Interviewer: The target is a DUF771 domain-containing protein from Secundilactobacillus, possibly just one domain of it. Target sequence: MTETTAVDTNKLIEMVQQVLPNARIITDKKEAEAFDNFMANTEQATPRIWTLKEFSTLIYDQPKSTKRATAYLFSHRDELDINRPGGFINYDLTHNGWSIPAKELVEFDTQHQYHWR
The binder is an antibody Fv, and this is its first baseline, heavy chain (VH) then light chain (VL): VH: EVQLQESGPSLVKPSQTLSLTCSVTGDSISRGAWSWIRKFPGNKLEYMGYIYKNGSTYYHPSLKSRISITRDTSKNQHYLQLSSVTTEDTATYYCANYSFSYWGEGTLVTVSA VL: DIVLTQSPATLSVTPGDSVSLSCRASQSINDNLHWYQQKSHESPRLLIKYATELLSGIPSRFSGSGSGTDFTLSINSVETEDFGMYFCQQFKGWPSTFGGGTKLEIK
Where does it sit?

Designer: On a patch of the target running from Arg77 to Asp92, part helix and part loop, crowded with charged residues around Pro85 and Gly86. Heavy Ala33, Tyr50 and Tyr52 pack against Pro85, while the light chain faces Arg77, Asp78, Asn83, Arg84 and Asp92. Residues are numbered sequentially along each chain. Everything here, structures and effects alike, is a structural model's prediction: likely, but not verified by measurement.

Interviewer: Take heavy Ser99Leu with light Tyr50Thr. Ser99 packs on target Asp78; Tyr50 packs on Arg77 and hydrogen-bonds to Asp78. In what direction, if any, would this pair move binding to the target?

Designer: Downward, and by a large margin, the model predicts. It finds no reliable placement for the variant, so there are no new contacts to read. Threonine lacks the aromatic ring that covers Arg77, which may contribute, but the two changes can't be separated. The baseline stays.

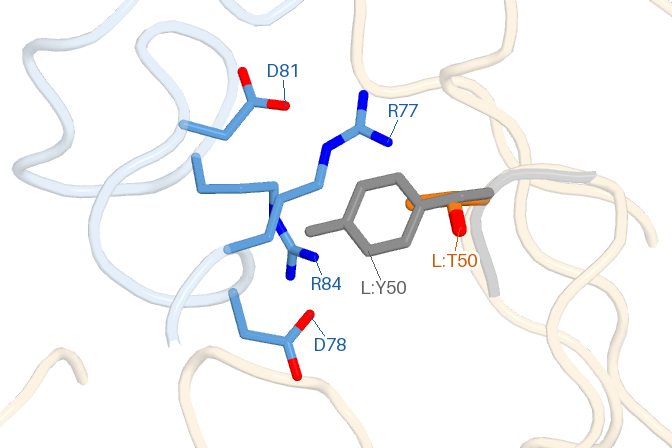
Close-up of light Tyr50Thr laid onto the earlier pose, with the old side chain gray, the new one orange, and target Arg77, Asp78, Asp81 and Arg84 blue. Only one of the repeated predictions is pictured each time, with dashes for its possible hydrogen bonds; only those that persist from model to model count as bonds in the text.

Interviewer: Next, light Asp31Glu and Phe91Leu together. Asp31 forms a salt bridge with target Arg77, and Phe91 packs on Arg84. Does the binder then bind the target more or less avidly?

Designer: Much less avidly, by prediction. Again the modelled pose is too uncertain to show what replaces those contacts. Glutamate keeps the negative charge but is longer, so it may not fit the same salt bridge; leucine could equally be at fault. The baseline is unchanged.

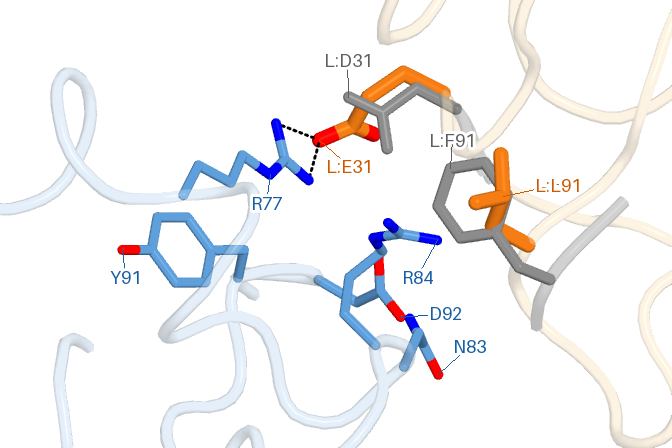
Close-up of light Phe91Leu and Asp31Glu, with target Arg77, Asn83, Arg84, Tyr91 and Asp92.

Interviewer: Light Lys49His is a single change. Lys49 makes a salt bridge with target Asp78. Is binding preserved in this variant?

Designer: No, it's predicted to be greatly reduced, and the model no longer settles on a docked position. Histidine is shorter and mostly uncharged at neutral pH, so it is probably a poor partner for Asp78. Lys49 remains in the baseline.

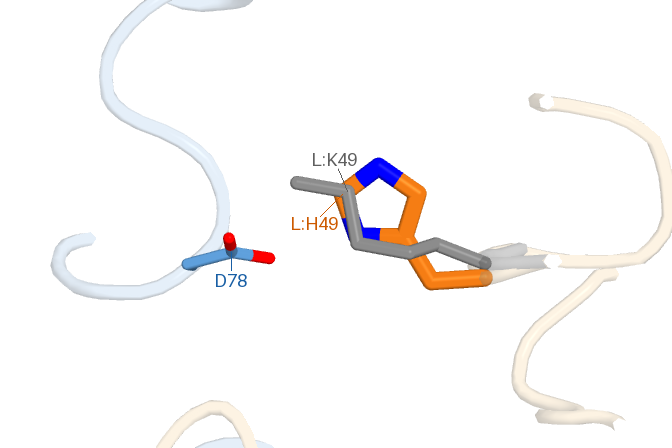
Close-up of light Lys49His laid onto the earlier pose, with target Asp78.

Interviewer: Now light Phe91Leu by itself, where Phe91 packs on target Arg84. What is its impact on binding strength?

Designer: Predicted binding strength increases, plainly though not hugely. Leu91 still packs on Arg84, while light Asn32 gives up its hydrogen bond to Asn83. The contacts don't explain the gain; they show only that a smaller, non-aromatic side chain can do this job. Leu91 is carried forward, and its success alone casts suspicion on Glu31 in the earlier pair.

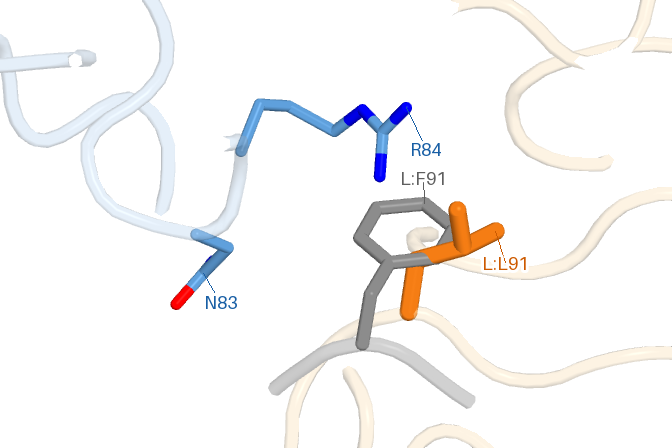
Close-up of light Phe91Leu, with target Asn83 and Arg84.

Interviewer: On that new baseline, consider heavy Ser30Thr, heavy Tyr98Asn and light Asn30Ser. Heavy Ser30 has no steady contact. Tyr98 packs on target Asp78 and Glu79, and its backbone hydrogen-bonds to Arg84. Light Asn30 packs on and hydrogen-bonds to Asp92. Would you call the result a stronger or weaker binder?

Designer: Weaker, by prediction. Thr30 gains a backbone hydrogen bond to Gln111, but Asn98 and Ser30 keep only faint contact with their old partners. Smaller side chains covering less of the target is a likely reason, though the three changes share the blame. None is kept.

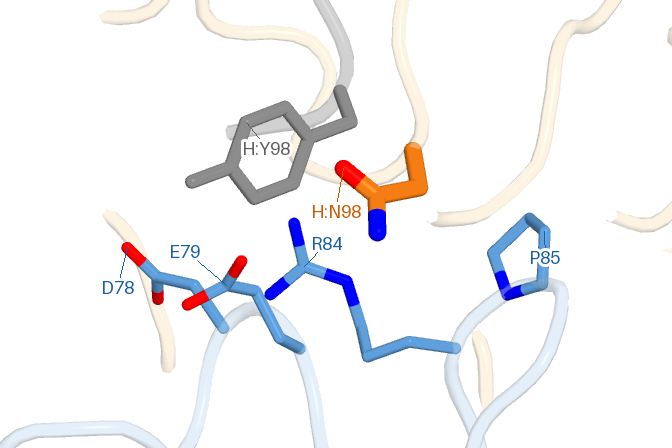
Close-up of heavy Tyr98Asn, with target Asp78, Glu79, Arg84 and Pro85.

Interviewer: What about heavy Tyr52Asp, heavy Lys53Arg and light Asn30Ser? Tyr52 packs on target Pro85 and Gly86, Lys53 only grazes Gln111 and His112, and Asn30 holds Asp92 as before. In what direction would they move binding?

Designer: Downward, the model expects. Arg53 gains a salt bridge with Glu79 and a hydrogen bond to His112, and Ser30 keeps the one to Asp92. Asp52, however, touches nothing steadily. An acidic side chain can't replace an aromatic ring against proline, which may outweigh the gains. The baseline holds.

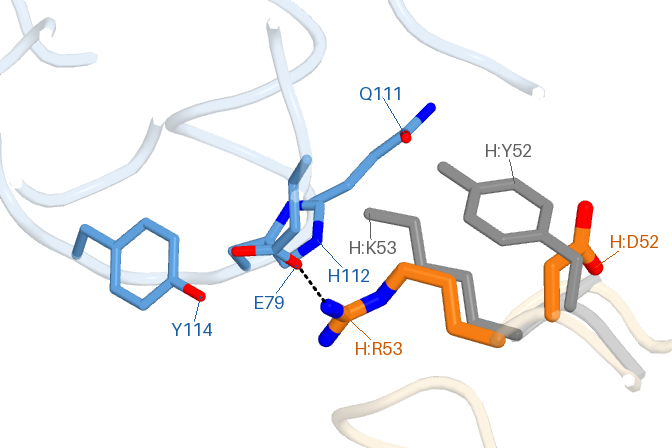
Close-up of heavy Lys53Arg and Tyr52Asp, the old binder laid onto the new pose, with target Glu79, Gln111, His112 and Tyr114.

Interviewer: Suppose Tyr52 stays, and the changes are heavy Lys53Arg, heavy Tyr98Asn and light Asn30Ser. The old residues touch what we've just described. More or less avid?

Designer: Far less avid, according to the prediction, with no dependable pose to inspect. Losing Tyr98's packing on Asp78 and Glu79 is one plausible cause, but the combination doesn't isolate it. All three are dropped.

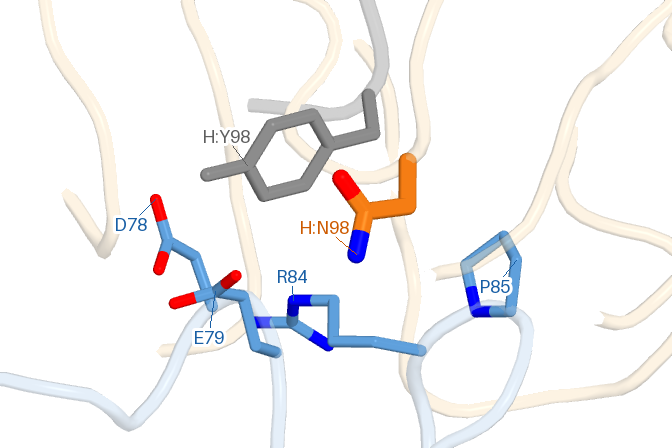
Close-up of heavy Tyr98Asn, with target Asp78, Glu79, Arg84 and Pro85.

Interviewer: Then heavy Ser99Asp, light Asn32Gln and light Leu91Glu. Ser99 packs on target Asp78, Asn32 now hydrogen-bonds to Arg77 and Asp92, and Leu91 packs on Arg84. Is binding preserved?

Designer: No, the model predicts a large reduction and can't place the variant with any certainty. Asp99 would bring a negative charge up to the negative Asp78, a likely source of repulsion. Whether Gln32 or Glu91 also hurts is unknown. The baseline stands.

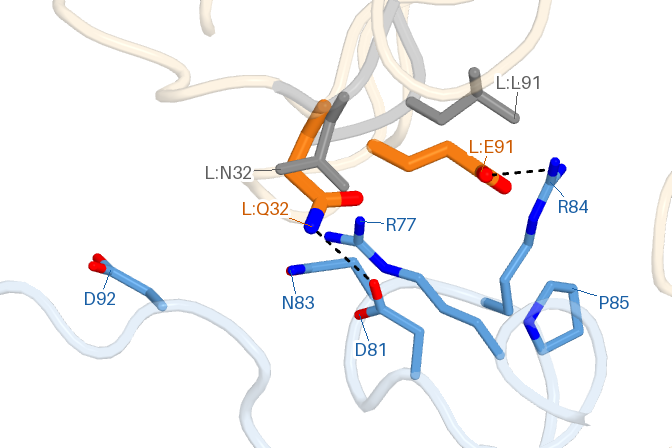
Close-up of light Asn32Gln and Leu91Glu, with target Arg77, Asp81, Asn83, Arg84, Pro85 and Asp92.

Interviewer: Heavy Tyr52Asn stands alone. Tyr52 packs on target Pro85 and Gly86. What does it do to binding strength?

Designer: Predicted binding strength falls sharply. Asn52 merely brushes Pro85, and on the light chain Asn32 loses its hydrogen bond to Asp92 and Lys92 its salt bridge with the same residue. A small polar side chain probably can't cover Pro85 as the aromatic ring does. Tyr52 stays.

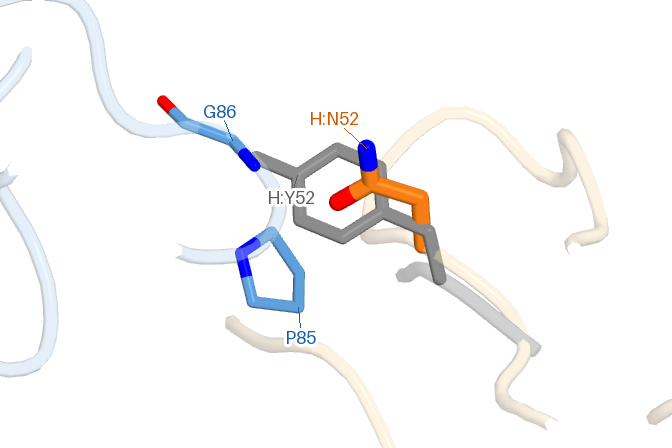
Close-up of heavy Tyr52Asn, with target Pro85 and Gly86.

Interviewer: A gentler swap there, heavy Tyr52Phe, comes with heavy Phe100Met and light Asn30Arg. Tyr52 touches Pro85 and Gly86, Phe100 grazes target Arg84, and Asn30 contacts Asp92. Stronger or weaker?

Designer: Weaker by a wide margin, as predicted. The docked position is unresolved, so the contacts offer no explanation. Phe52 keeps the ring and loses only the hydroxyl, yet nothing here shows which change does the damage. The baseline is untouched.

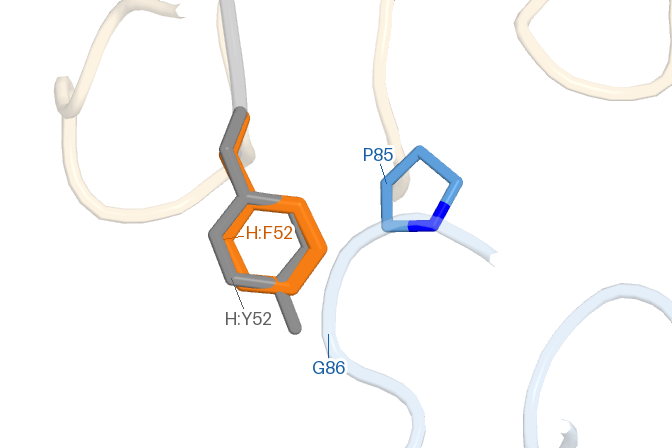
Close-up of heavy Tyr52Phe laid onto the earlier pose, with target Pro85 and Gly86.

Interviewer: Let's isolate heavy Tyr98Asn. Tyr98 packs on target Asp78 and Glu79, with its backbone bonded to Arg84. Which way does binding move?

Designer: Downward, in the model's estimate, though not drastically. Asn98 makes only marginal contact with that group. Heavy Arg31 newly packs on Gln111 and His112, but light Tyr50 loses its hydrogen bond to Asp78. The likely reason is lost aromatic surface. Tyr98 remains.

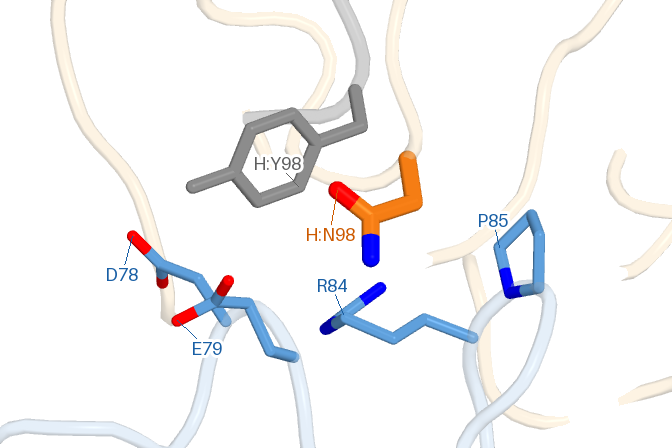
Close-up of heavy Tyr98Asn, with target Asp78, Glu79, Arg84 and Pro85.

Interviewer: Heavy Arg31Ser changes a residue with no steady target contact in the baseline. More avid, less, or neither?

Designer: Much less avid, by prediction. Ser31 makes no steady contact either, while light Asn32 loses its hydrogen bond to Asp92. The contacts don't really account for so large a drop. Arg31 is retained.

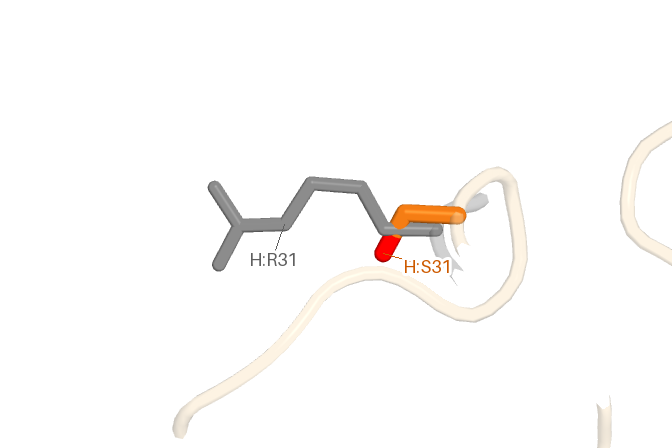
Close-up of heavy Arg31Ser, where no target residue is close enough to be drawn.

Interviewer: Heavy Tyr98Asn returns, now with light Asn32Tyr. Tyr98 has the contacts already given, and Asn32 hydrogen-bonds to target Arg77 and Asp92. Is binding preserved?

Designer: Preserved and greatly improved, the model predicts. Tyr32 packs on and hydrogen-bonds to Asp81 and Asn83. Asn98's side chain bonds to the backbone of Asp78, and it also hydrogen-bonds to Arg84. Since Asn98 alone is predicted to weaken binding, the gain depends on Tyr32, perhaps through its larger, aromatic yet polar side chain. Whether Tyr32 would do as well beside Tyr98 is untested. Both changes enter the baseline.

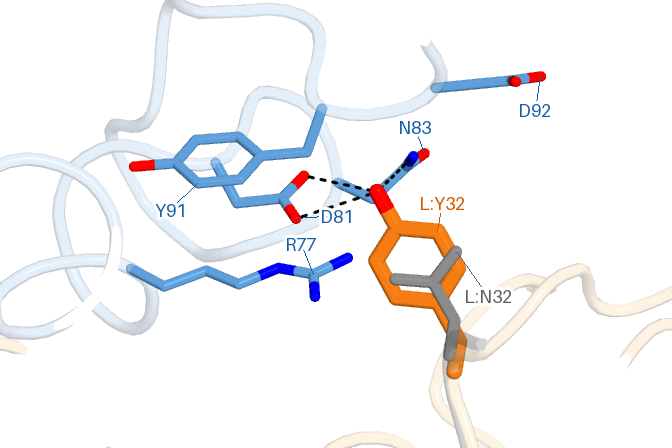
Close-up of light Asn32Tyr, with target Arg77, Asp81, Asn83, Tyr91 and Asp92.

Interviewer: With those in place, try heavy Ser99Phe. Ser99 packs on target Asp78. What happens to binding strength?

Designer: It drops heavily in the prediction, even though Phe99 packs on both Asp78 and Glu79. A bulky, greasy ring beside two acidic residues is probably a poor match, so more contact isn't automatically better. Ser99 stays.

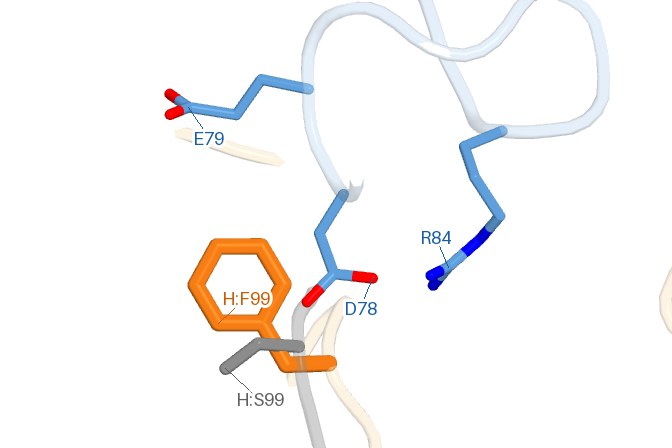
Close-up of heavy Ser99Phe, with target Asp78, Glu79 and Arg84.

Interviewer: And heavy Lys53Arg with light Asn30Ser and Trp94Gln? Lys53 grazes target His112, Asn30 now barely reaches Asp92, and Trp94 has no steady contact. Stronger or weaker?

Designer: Stronger, by a clear but not large predicted step. Arg53 hydrogen-bonds to Gln111 and Ser30 to Asp92, while Gln94 still touches nothing steadily. Light Leu91 packs on Arg84 again, and Lys92 forms a salt bridge with Asp92. The added polar contacts may explain the gain, but no single change can claim it. All three are adopted.

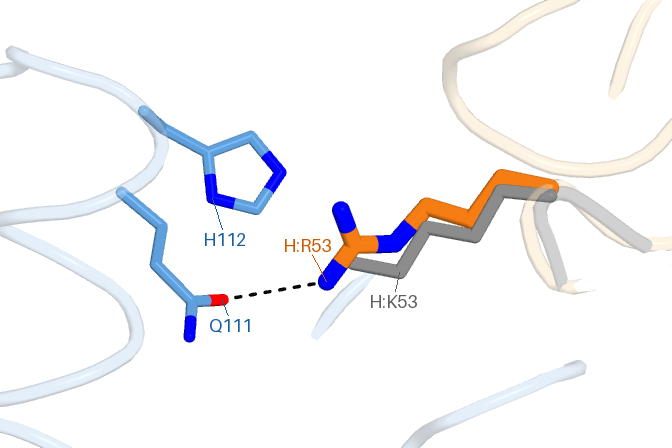
Close-up of heavy Lys53Arg, with target Gln111 and His112.

Interviewer: So which design comes out best?

Designer: This last variant, predicted to bind far better than the starting antibody. Final sequences, heavy then light: VH: EVQLQESGPSLVKPSQTLSLTCSVTGDSISRGAWSWIRKFPGNKLEYMGYIYRNGSTYYHPSLKSRISITRDTSKNQHYLQLSSVTTEDTATYYCANNSFSYWGEGTLVTVSA VL: DIVLTQSPATLSVTPGDSVSLSCRASQSISDYLHWYQQKSHESPRLLIKYATELLSGIPSRFSGSGSGTDFTLSINSVETEDFGMYFCQQLKGQPSTFGGGTKLEIK

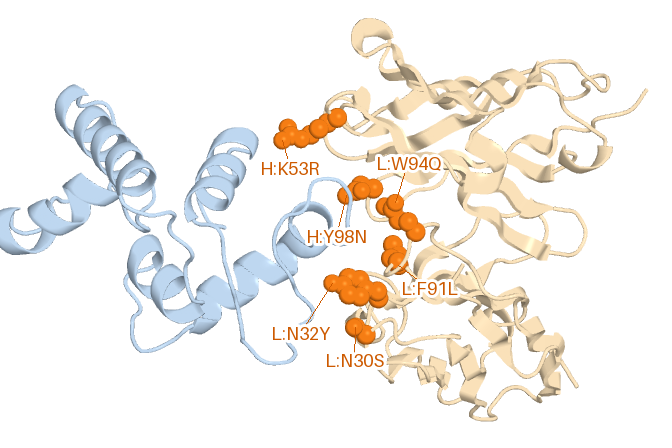
The whole final complex, target pale blue and binder pale orange, with side chains that differ from the start as orange spheres.

Interviewer: What does this target want from a binder?

Designer: The predictions favor an aromatic heavy chain surface over Pro85: Tyr52 matters, since asparagine there is costly, and Tyr50 and Ala33 pack alongside it, though neither is tested. Heavy 99 wants to stay small and uncharged near Asp78; phenylalanine fails alone, and leucine and aspartate fail in company.

On the light chain, charges should be matched. Lys49 pairs with Asp78, and histidine doesn't substitute. Asp31 pairs with Arg77, and glutamate looks risky, though it is tested only alongside another change. Tyr32 suits Asp81 and Asn83, and Leu91 suits Arg84. Tyr50 appears useful against Arg77 and Asp78, with the same doubt about its paired test.

Some choices depend on context. Heavy Asn98 is favored with light Tyr32, not without it. Heavy Arg53 and light Ser30 appear in losing combinations as well as the best one, so their own worth stays open. Heavy Arg31 is best left alone, even though its contacts don't say why.